# A nanobody against a Williamsia DUF3263 protein, side chain by side chain

The starting design was a nanobody that sat across helices and an adjoining loop of its target, a DUF3263 domain-containing protein from Williamsia.

Target sequence, possibly one domain of the protein: MYASTRIQQHIARWTPDRYDTAMIEFALQWQYFGGGDAAEIFETFGLPERHYFQRLLGWMSADGVPGVDDDARCRITEVCHRRLAA

Starting nanobody: QVQLVESGGGVVQTGDSLMLSCTVSGHTSNINSMGWFRQTPRKQREFVAAIKVIFGTLIYGNSVKGRFTVSRDNAKNMVYLRMNSLKPEDTAVYFCAVNLRVGVSMLRPENYAYWGQGTQVTVSS

Backbone model:
Amino acid sequence: MYASTRIQQHIARWTPDRYDTAMIEFALQWQYFGGGDAAEIFETFGLPERHYFQRLLGWMSADGVPGVDDDARCRITEVCHRRLAA
Amino acid sequence: QVQLVESGGGVVQTGDSLMLSCTVSGHTSNINSMGWFRQTPRKQREFVAAIKVIFGTLIYGNSVKGRFTVSRDNAKNMVYLRMNSLKPEDTAVYFCAVNLRVGVSMLRPENYAYWGQGTQVTVSS
């Protein structure tokens, strides 16, 4: 049943807005470096770090994120959990 | 294309307050941040303050935090910089600027696509 939802994802929900895309790209850039520091996240997105990582974790928990392979998704998810636990 | 016009500069004394205004017109729908920078002769532009449009978040340069307030009036497409407790060190040409790019620092002048002409603020000792 949910397989057709995944197949159709690029049609219905595959176009994240410019803001979401930028945050995902930032996460990919910093995935091996602890996710980026709080000051830079605030200077770039205008978000406190908890809000940034909460939004990012929500996306990584959903089906398929454009431009994010399974390895990156798992790595970014781990970073989010670590930053949110601190 | 976006046009910006600053006003409100002038000569004031140490301890005075001053409010700068910036009128923003043209294609404003893609603006992500609006900022104020300042420049003295032979120095690079210094970040003063900015607003992240989507969240209304305010950010300030360390040298002005606590003394300056940035704000906007969406109905009039205006951005303001209220400057309190002015010091001679605040003497500069103040520029209003807008940034259309998401995912870049609001603090960096090279990330801002459109700039006003600047308005001079001079603070006497």

Numbering runs sequentially along each chain, with no antibody scheme. The nanobody's CDR2 loop lay against target Y19 and the stretch from F42 to L47, while CDR3 met target R18, Y19, A22 and E43. Nothing was tested at the bench, so all structures and effects on binding are a model's predictions. Each round compared script-chosen substitutions in the nanobody with the baseline, the best design so far.

## CDR2 and the target's loop

Round 1 made F55→W and I59→M in CDR2. F55 had rested on target Y19 and L47, and I59 on target F42 and E43. The predicted effect was neutral, and the baseline stayed. W55 traded target Y19 for G46 and a hydrogen bond to the F45 backbone, perhaps an even exchange, while M59 kept isoleucine's partners.

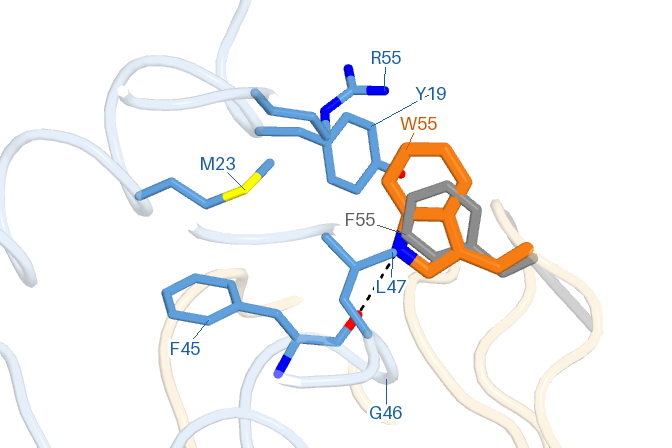
F55→W near target Y19, F45, G46 and L47, with the old side chain gray, the new one orange and target residues blue. Throughout, dashed lines are the polar contacts of just the one model drawn; the text follows the consensus of the predictions, so the two can differ.

Round 2 combined N30→Y in CDR1, F55→Y, and V102→T in CDR3. N30 had grazed target R18, F55 lay on target Y19 and L47, and V102 on target R18, Y19 and A22. The modelled interface deteriorated. No reliable pose emerged to show which substitution was responsible.

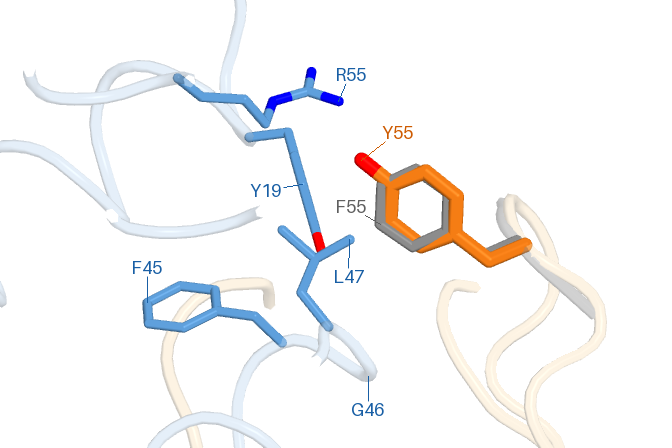
F55→Y overlaid on the earlier pose, near target Y19 and L47.

Round 3 introduced N30→R, F55→R and S105→R. N30 and F55 sat as before, and S105 in CDR3 had brushed target E43 and T44. The calculation strongly disfavored the set and could not place it with confidence. Added positive charge near target R18 and R55 may have contributed.

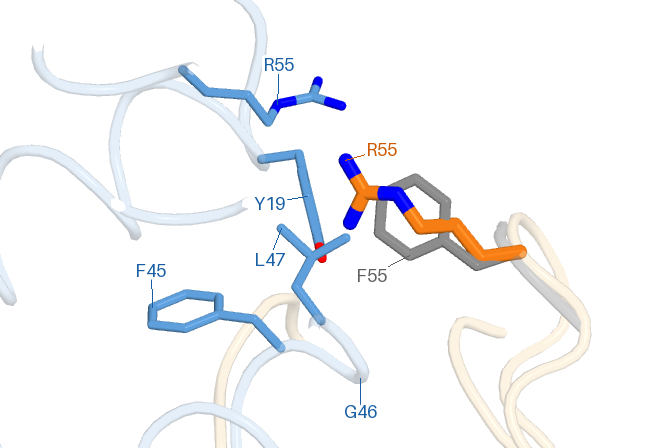
F55→R overlaid on the earlier pose, near target Y19, L47 and R55.

## Around the target's glutamates

Round 4 tried S105→N alone, replacing the serine that skimmed target E43 and T44. The modelled interface improved, and this became the baseline. N105 hydrogen-bonded to target E40 and E43 and leaned against E43. Its amide probably reached acidic partners that the shorter serine could not.

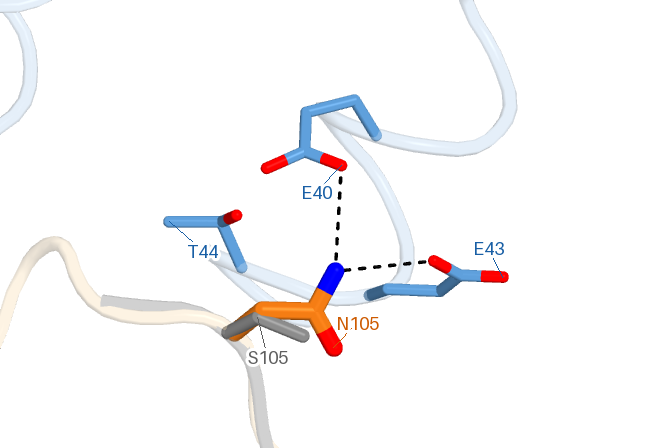
S105→N beside target E40, E43 and T44.

Round 5 made N105→L, replacing the amide bonded to those glutamates. The predicted effect was strongly negative, with no dependable pose. Leucine is similar in size, but its side chain cannot donate hydrogen bonds, suggesting that polarity matters here.

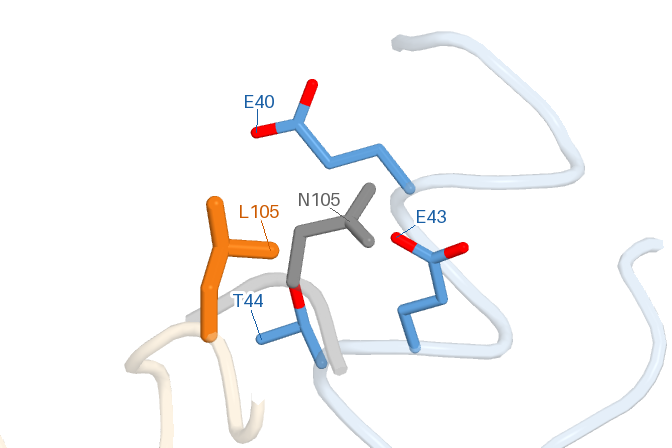
N105→L beside target E40, E43 and T44.

Round 6 brought T57→F, L100→I and L107→Y. T57 had touched target F42 and hydrogen-bonded to the G46 backbone, L100's backbone had bonded to target R18, and L107 lay against target E43. The trio was computed to be highly unfavorable, and its placement was uncertain. A ring at binder position 57 would forfeit the hydroxyl's bond, though that effect was not isolated.

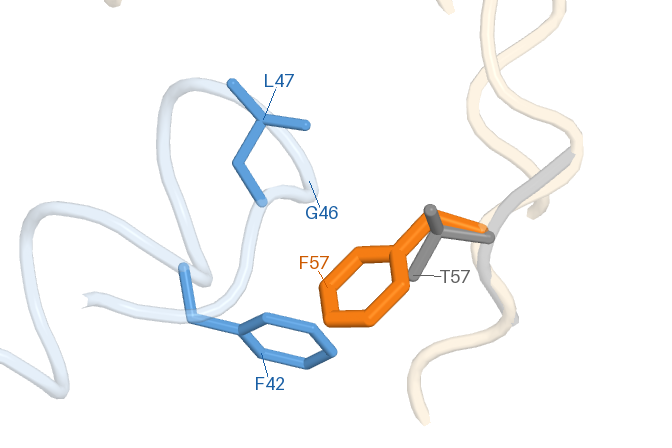
T57→F overlaid on the earlier pose, near target F42, G46 and L47.

## Target Y19, F45 and their surroundings

Round 7 made K52→F, I54→E and T57→S. K52 had contacted target Y19, F45 and G46 and bonded to the T44 backbone. I54 had touched target Y19, and T57 target F42 and G46. The calculation favored the combination, and all three were carried forward.

F52 lay along target E43 through G46, S57 preserved threonine's contacts, and E54 stayed on target Y19 despite the like charge of nearby D17. Binder N32 gained a hydrogen bond to target Y19, V102 reached target F45, and F55 exchanged target Y19 for M23, while M106 lost its packing against target E43. Aromatic packing by F52 may have helped, but the credit belongs to the set.

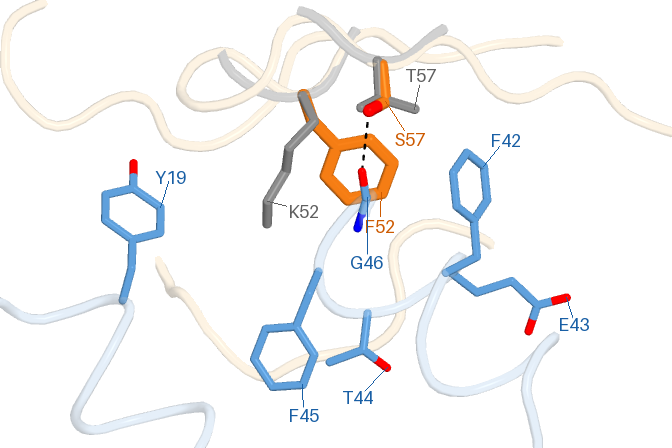
K52→F and T57→S among target Y19 and F42 through G46.

Round 8 paired I31→V with G103→S. I31 had only brushed target R18, and G103 target A22, T44 and F45. The modelled interface deteriorated sharply. Both new residues still made only glancing contacts, and binder V102 lost target F45. These small shifts hardly explain the drop, though CDR3 may need glycine's flexibility.

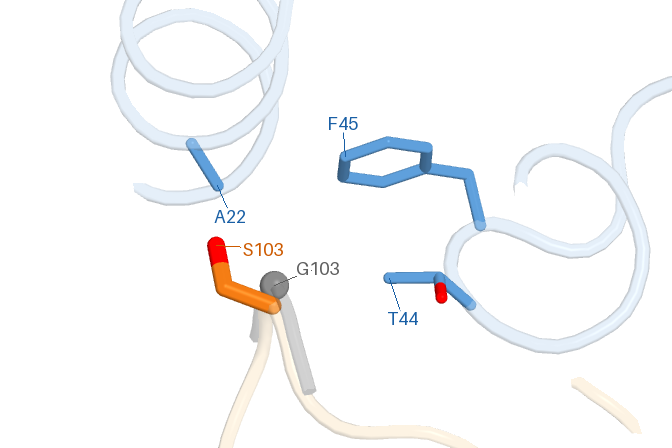
G103→S near target A22, T44 and F45.

Round 9 tested A113→N, at a CDR3 position with no lasting target contact. The prediction was essentially unchanged, and alanine stayed. Asparagine found no steady partner either, which probably explains the indifference.

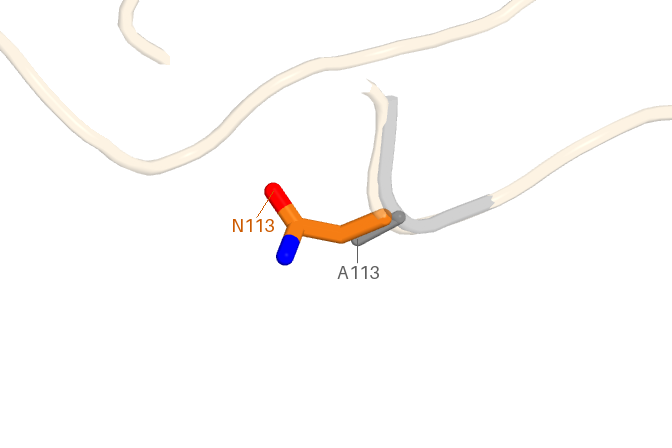
A113→N, with no target residue close enough to draw.

Round 10 combined N32→R, I59→T and G103→Y. N32 had hydrogen-bonded to target Y19, I59 rested on target F42 and E43, and G103 skimmed target A22, T44 and F45. The predicted effect was severely negative. No trustworthy pose was found, so crowding by the two larger side chains is only a guess.

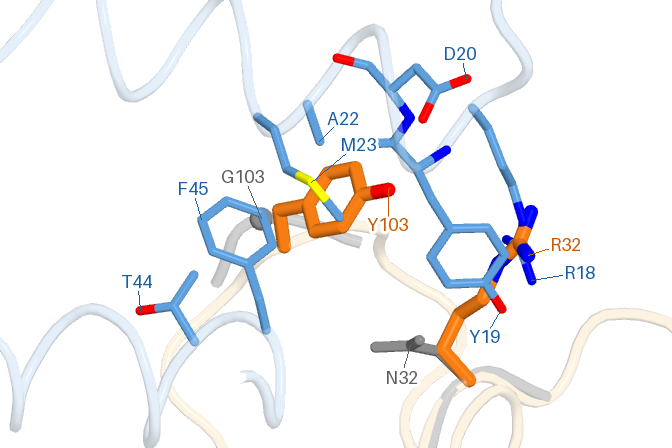
G103→Y and N32→R overlaid on the earlier pose, near target Y19, A22, T44 and F45.

Round 11 made N30→F, F55→K and S57→R. In the baseline, N30's backbone bonded to target R18, F55 touched target M23, L47 and R55, and S57 held target F42 and G46. The variant was heavily disfavored. F30 merely grazed target R18, K55 had no stable contact, and V102 lost target F45. R57 bonded to the target's F45 backbone but approached its R55. Lost hydrophobic packing and charge repulsion were plausible costs.

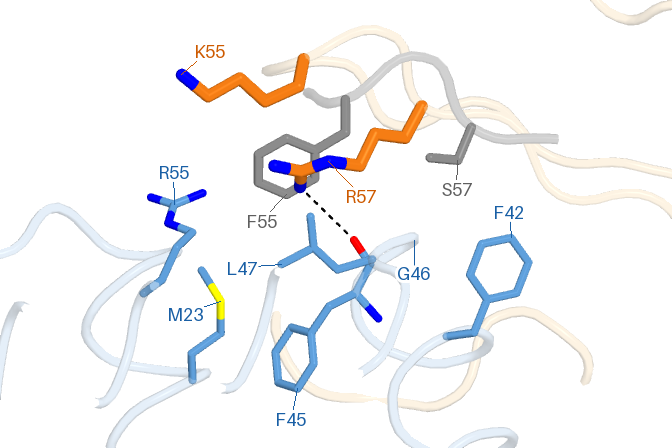
S57→R and F55→K near target M23, F45, L47 and R55.

Round 12 paired S57→G with G103→F. S57 had bonded to the target's G46 backbone, and G103 had lightly met target A22, T44 and F45. The pair was computed to be very unfavorable and had no convincing pose. Either the missing hydroxyl or the added bulk could have been responsible.

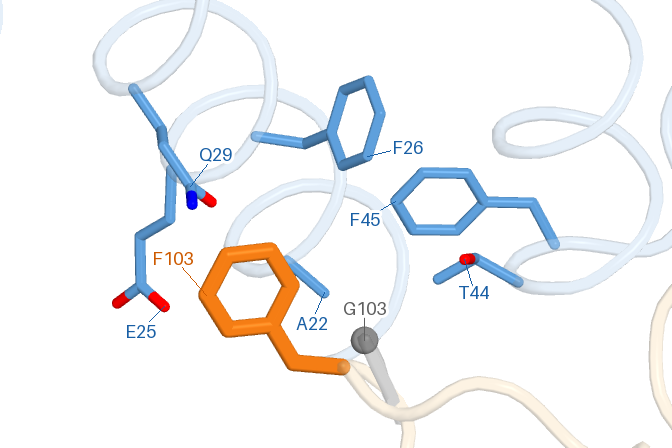
G103→F among target A22, F26, T44 and F45.

Round 13 tried E54→F, G103→Y and N105→S. E54 had touched target Y19, G103 sat beside target A22, T44 and F45, and N105 bonded to target E40 and E43. The modelled interface deteriorated greatly, leaving the pose unresolved. Undoing the gain from round 4 probably contributed, and the new rings may have added to the cost.

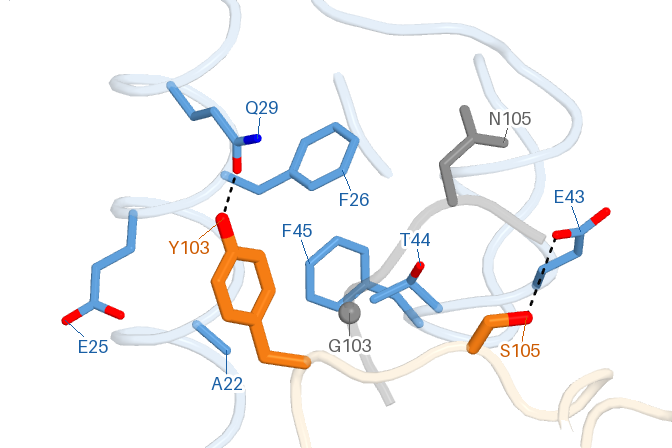
G103→Y and N105→S near target A22, E43, T44 and F45.

Round 14 made N32→V and G56→D. N32 had hydrogen-bonded to target Y19, while G56 had no regular partner. The predicted effect was positive, and both entered the baseline. V32 packed against target Y19, and D56 made no steady contact. Binder F52 gained target Y19 and lost T44, M106 regained its packing against target E43, and V102 lost target F45. A more hydrophobic setting for the tyrosine ring could explain the gain, although neither substitution was tested alone.

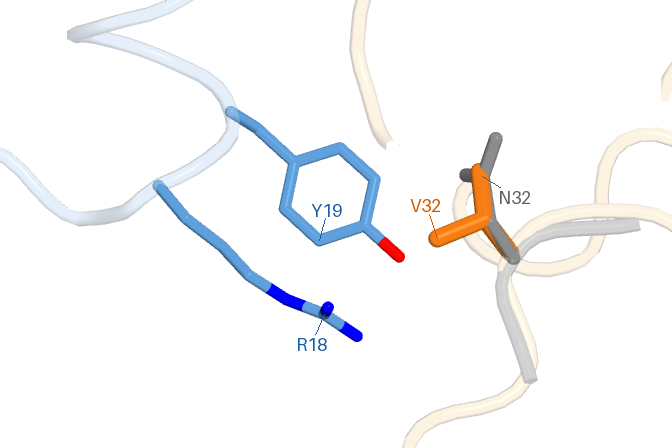
N32→V beside target R18 and Y19.

## The CDR1 and CDR2 side of the interface

Round 15 tested F52→L, replacing the ring that spanned target Y19, F45 and G46. The calculation disfavored it. L52 reached only target F45, while S57 lost target F42 and L100 lost its backbone bond to target R18. Leucine apparently lacked the reach that both phenylalanine and the original lysine had.

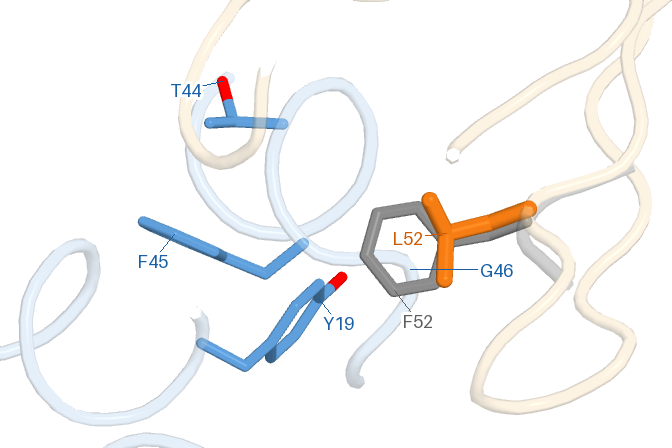
F52→L among target Y19, T44, F45 and G46.

Round 16 made N30→L, where the binder's backbone bonded to target R18. The modelled interface was about as good as before, and the baseline stood. L30 kept the bond, presumably because it did not depend on the side chain.

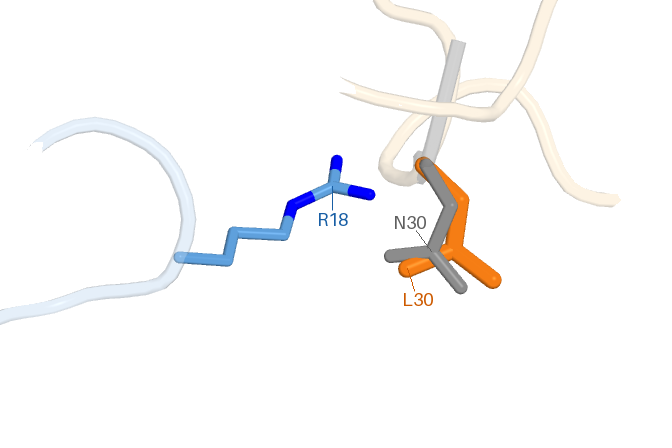
N30→L beside target R18.

Round 17 combined F52→L, S57→D and G103→T. F52 had covered target Y19, F45 and G46, S57 held target F42 and G46, and G103 grazed target A22, T44 and F45. The result was computed to be highly unfavorable, without a settled pose. Leucine alone had cost less, suggesting further harm from one or both of its companions.

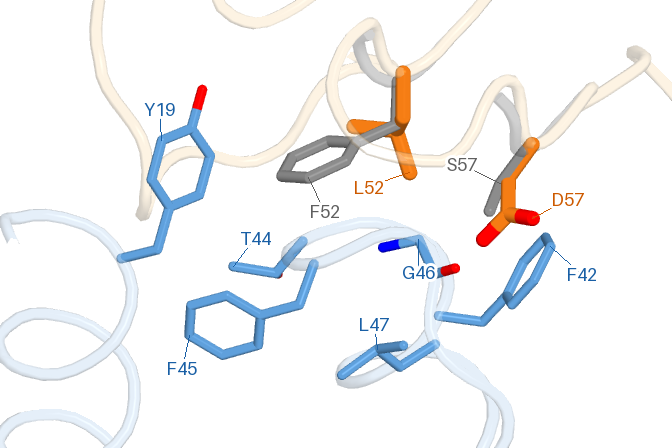
S57→D and F52→L overlaid on the earlier pose, near target Y19, F42, F45 and G46.

Round 18 tried S57→Y, replacing the serine that touched target F42 and bonded to the G46 backbone. The predicted effect was strongly negative. Y57 lay along target G46, L47 and P48 and hydrogen-bonded to H51, but gave up F42 and the backbone bond. Binder V32 also lost target Y19. Tyrosine probably carried its hydroxyl too far out to do the job of serine or threonine.

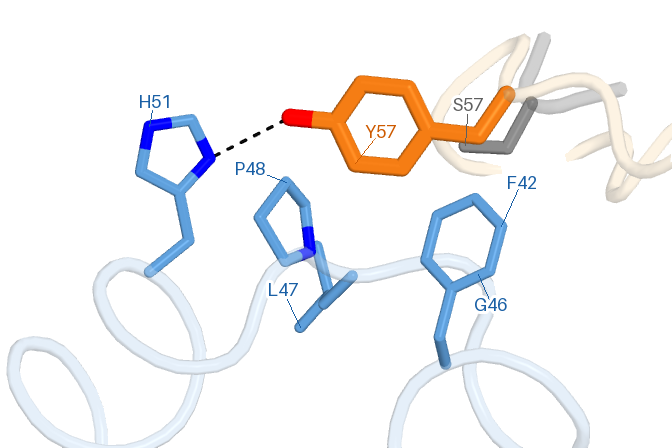
S57→Y near target F42, G46, L47, P48 and H51.

Round 19 paired N30→R with F52→L. N30's backbone had bonded to target R18, and F52 had spanned target Y19, F45 and G46. The modelled interface deteriorated. R30 kept the bond but put like charge near target R18. The contact losses of round 15 recurred, and M106 stopped packing against target E43. Leucine alone may account for the decline.

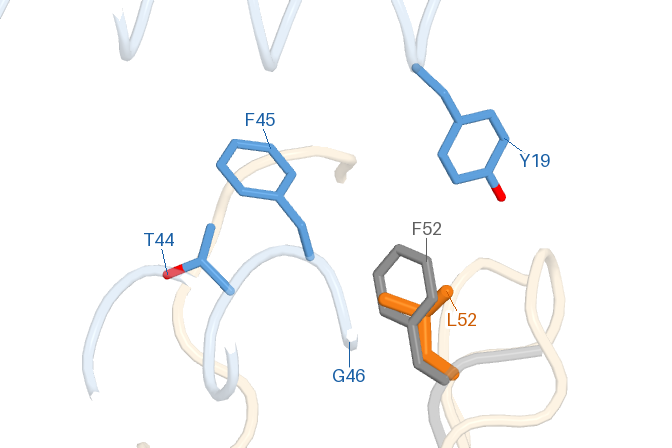
F52→L near target Y19, T44, F45 and G46.

## The whole interface

The best design came from round 14 and carried N32→V, K52→F, I54→E, G56→D, T57→S and S105→N. The calculation strongly favored it over the start and modelled its interface with confidence.

Final nanobody: QVQLVESGGGVVQTGDSLMLSCTVSGHTSNIVSMGWFRQTPRKQREFVAAIFVEFDSLIYGNSVKGRFTVSRDNAKNMVYLRMNSLKPEDTAVYFCAVNLRVGVNMLRPENYAYWGQGTQVTVSS

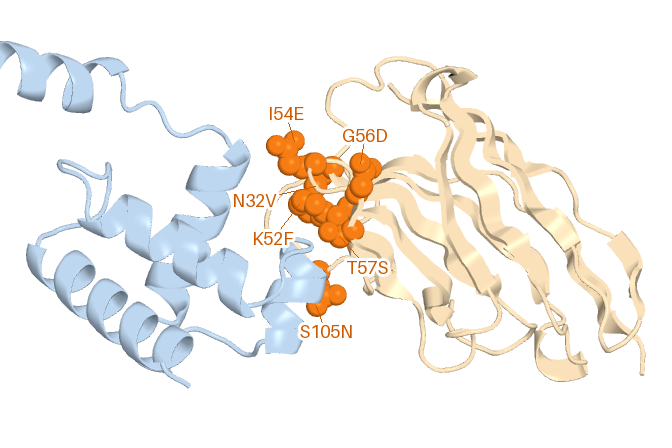
The final complex, with the target pale blue, the binder pale orange and side chains that differ from the start as orange spheres.

The predictions favor a binder that surrounds target Y19 with packing, here from V32, F52, E54 and V102, with phenylalanine preferred over leucine at 52. Along the target's F42 to L47 stretch, they favor a small hydroxyl side chain at binder position 57, a large hydrophobic ring at 55 and a nonpolar residue at 59. Facing target E40 and E43, they favor a hydrogen-bond donor with asparagine's reach at binder position 105, backed by packing from M106 and L107. Backbone bonds from binder N30 and L100 to target R18, and from binder M106 to target E43, complete the interface.

The clearest things to avoid in the binder are leucine at 52 or 105 and tyrosine at 57, each disfavored on its own. The predictions also lean toward keeping G103 and avoiding positive charge at 55 and 57, although that evidence comes only from combined substitutions.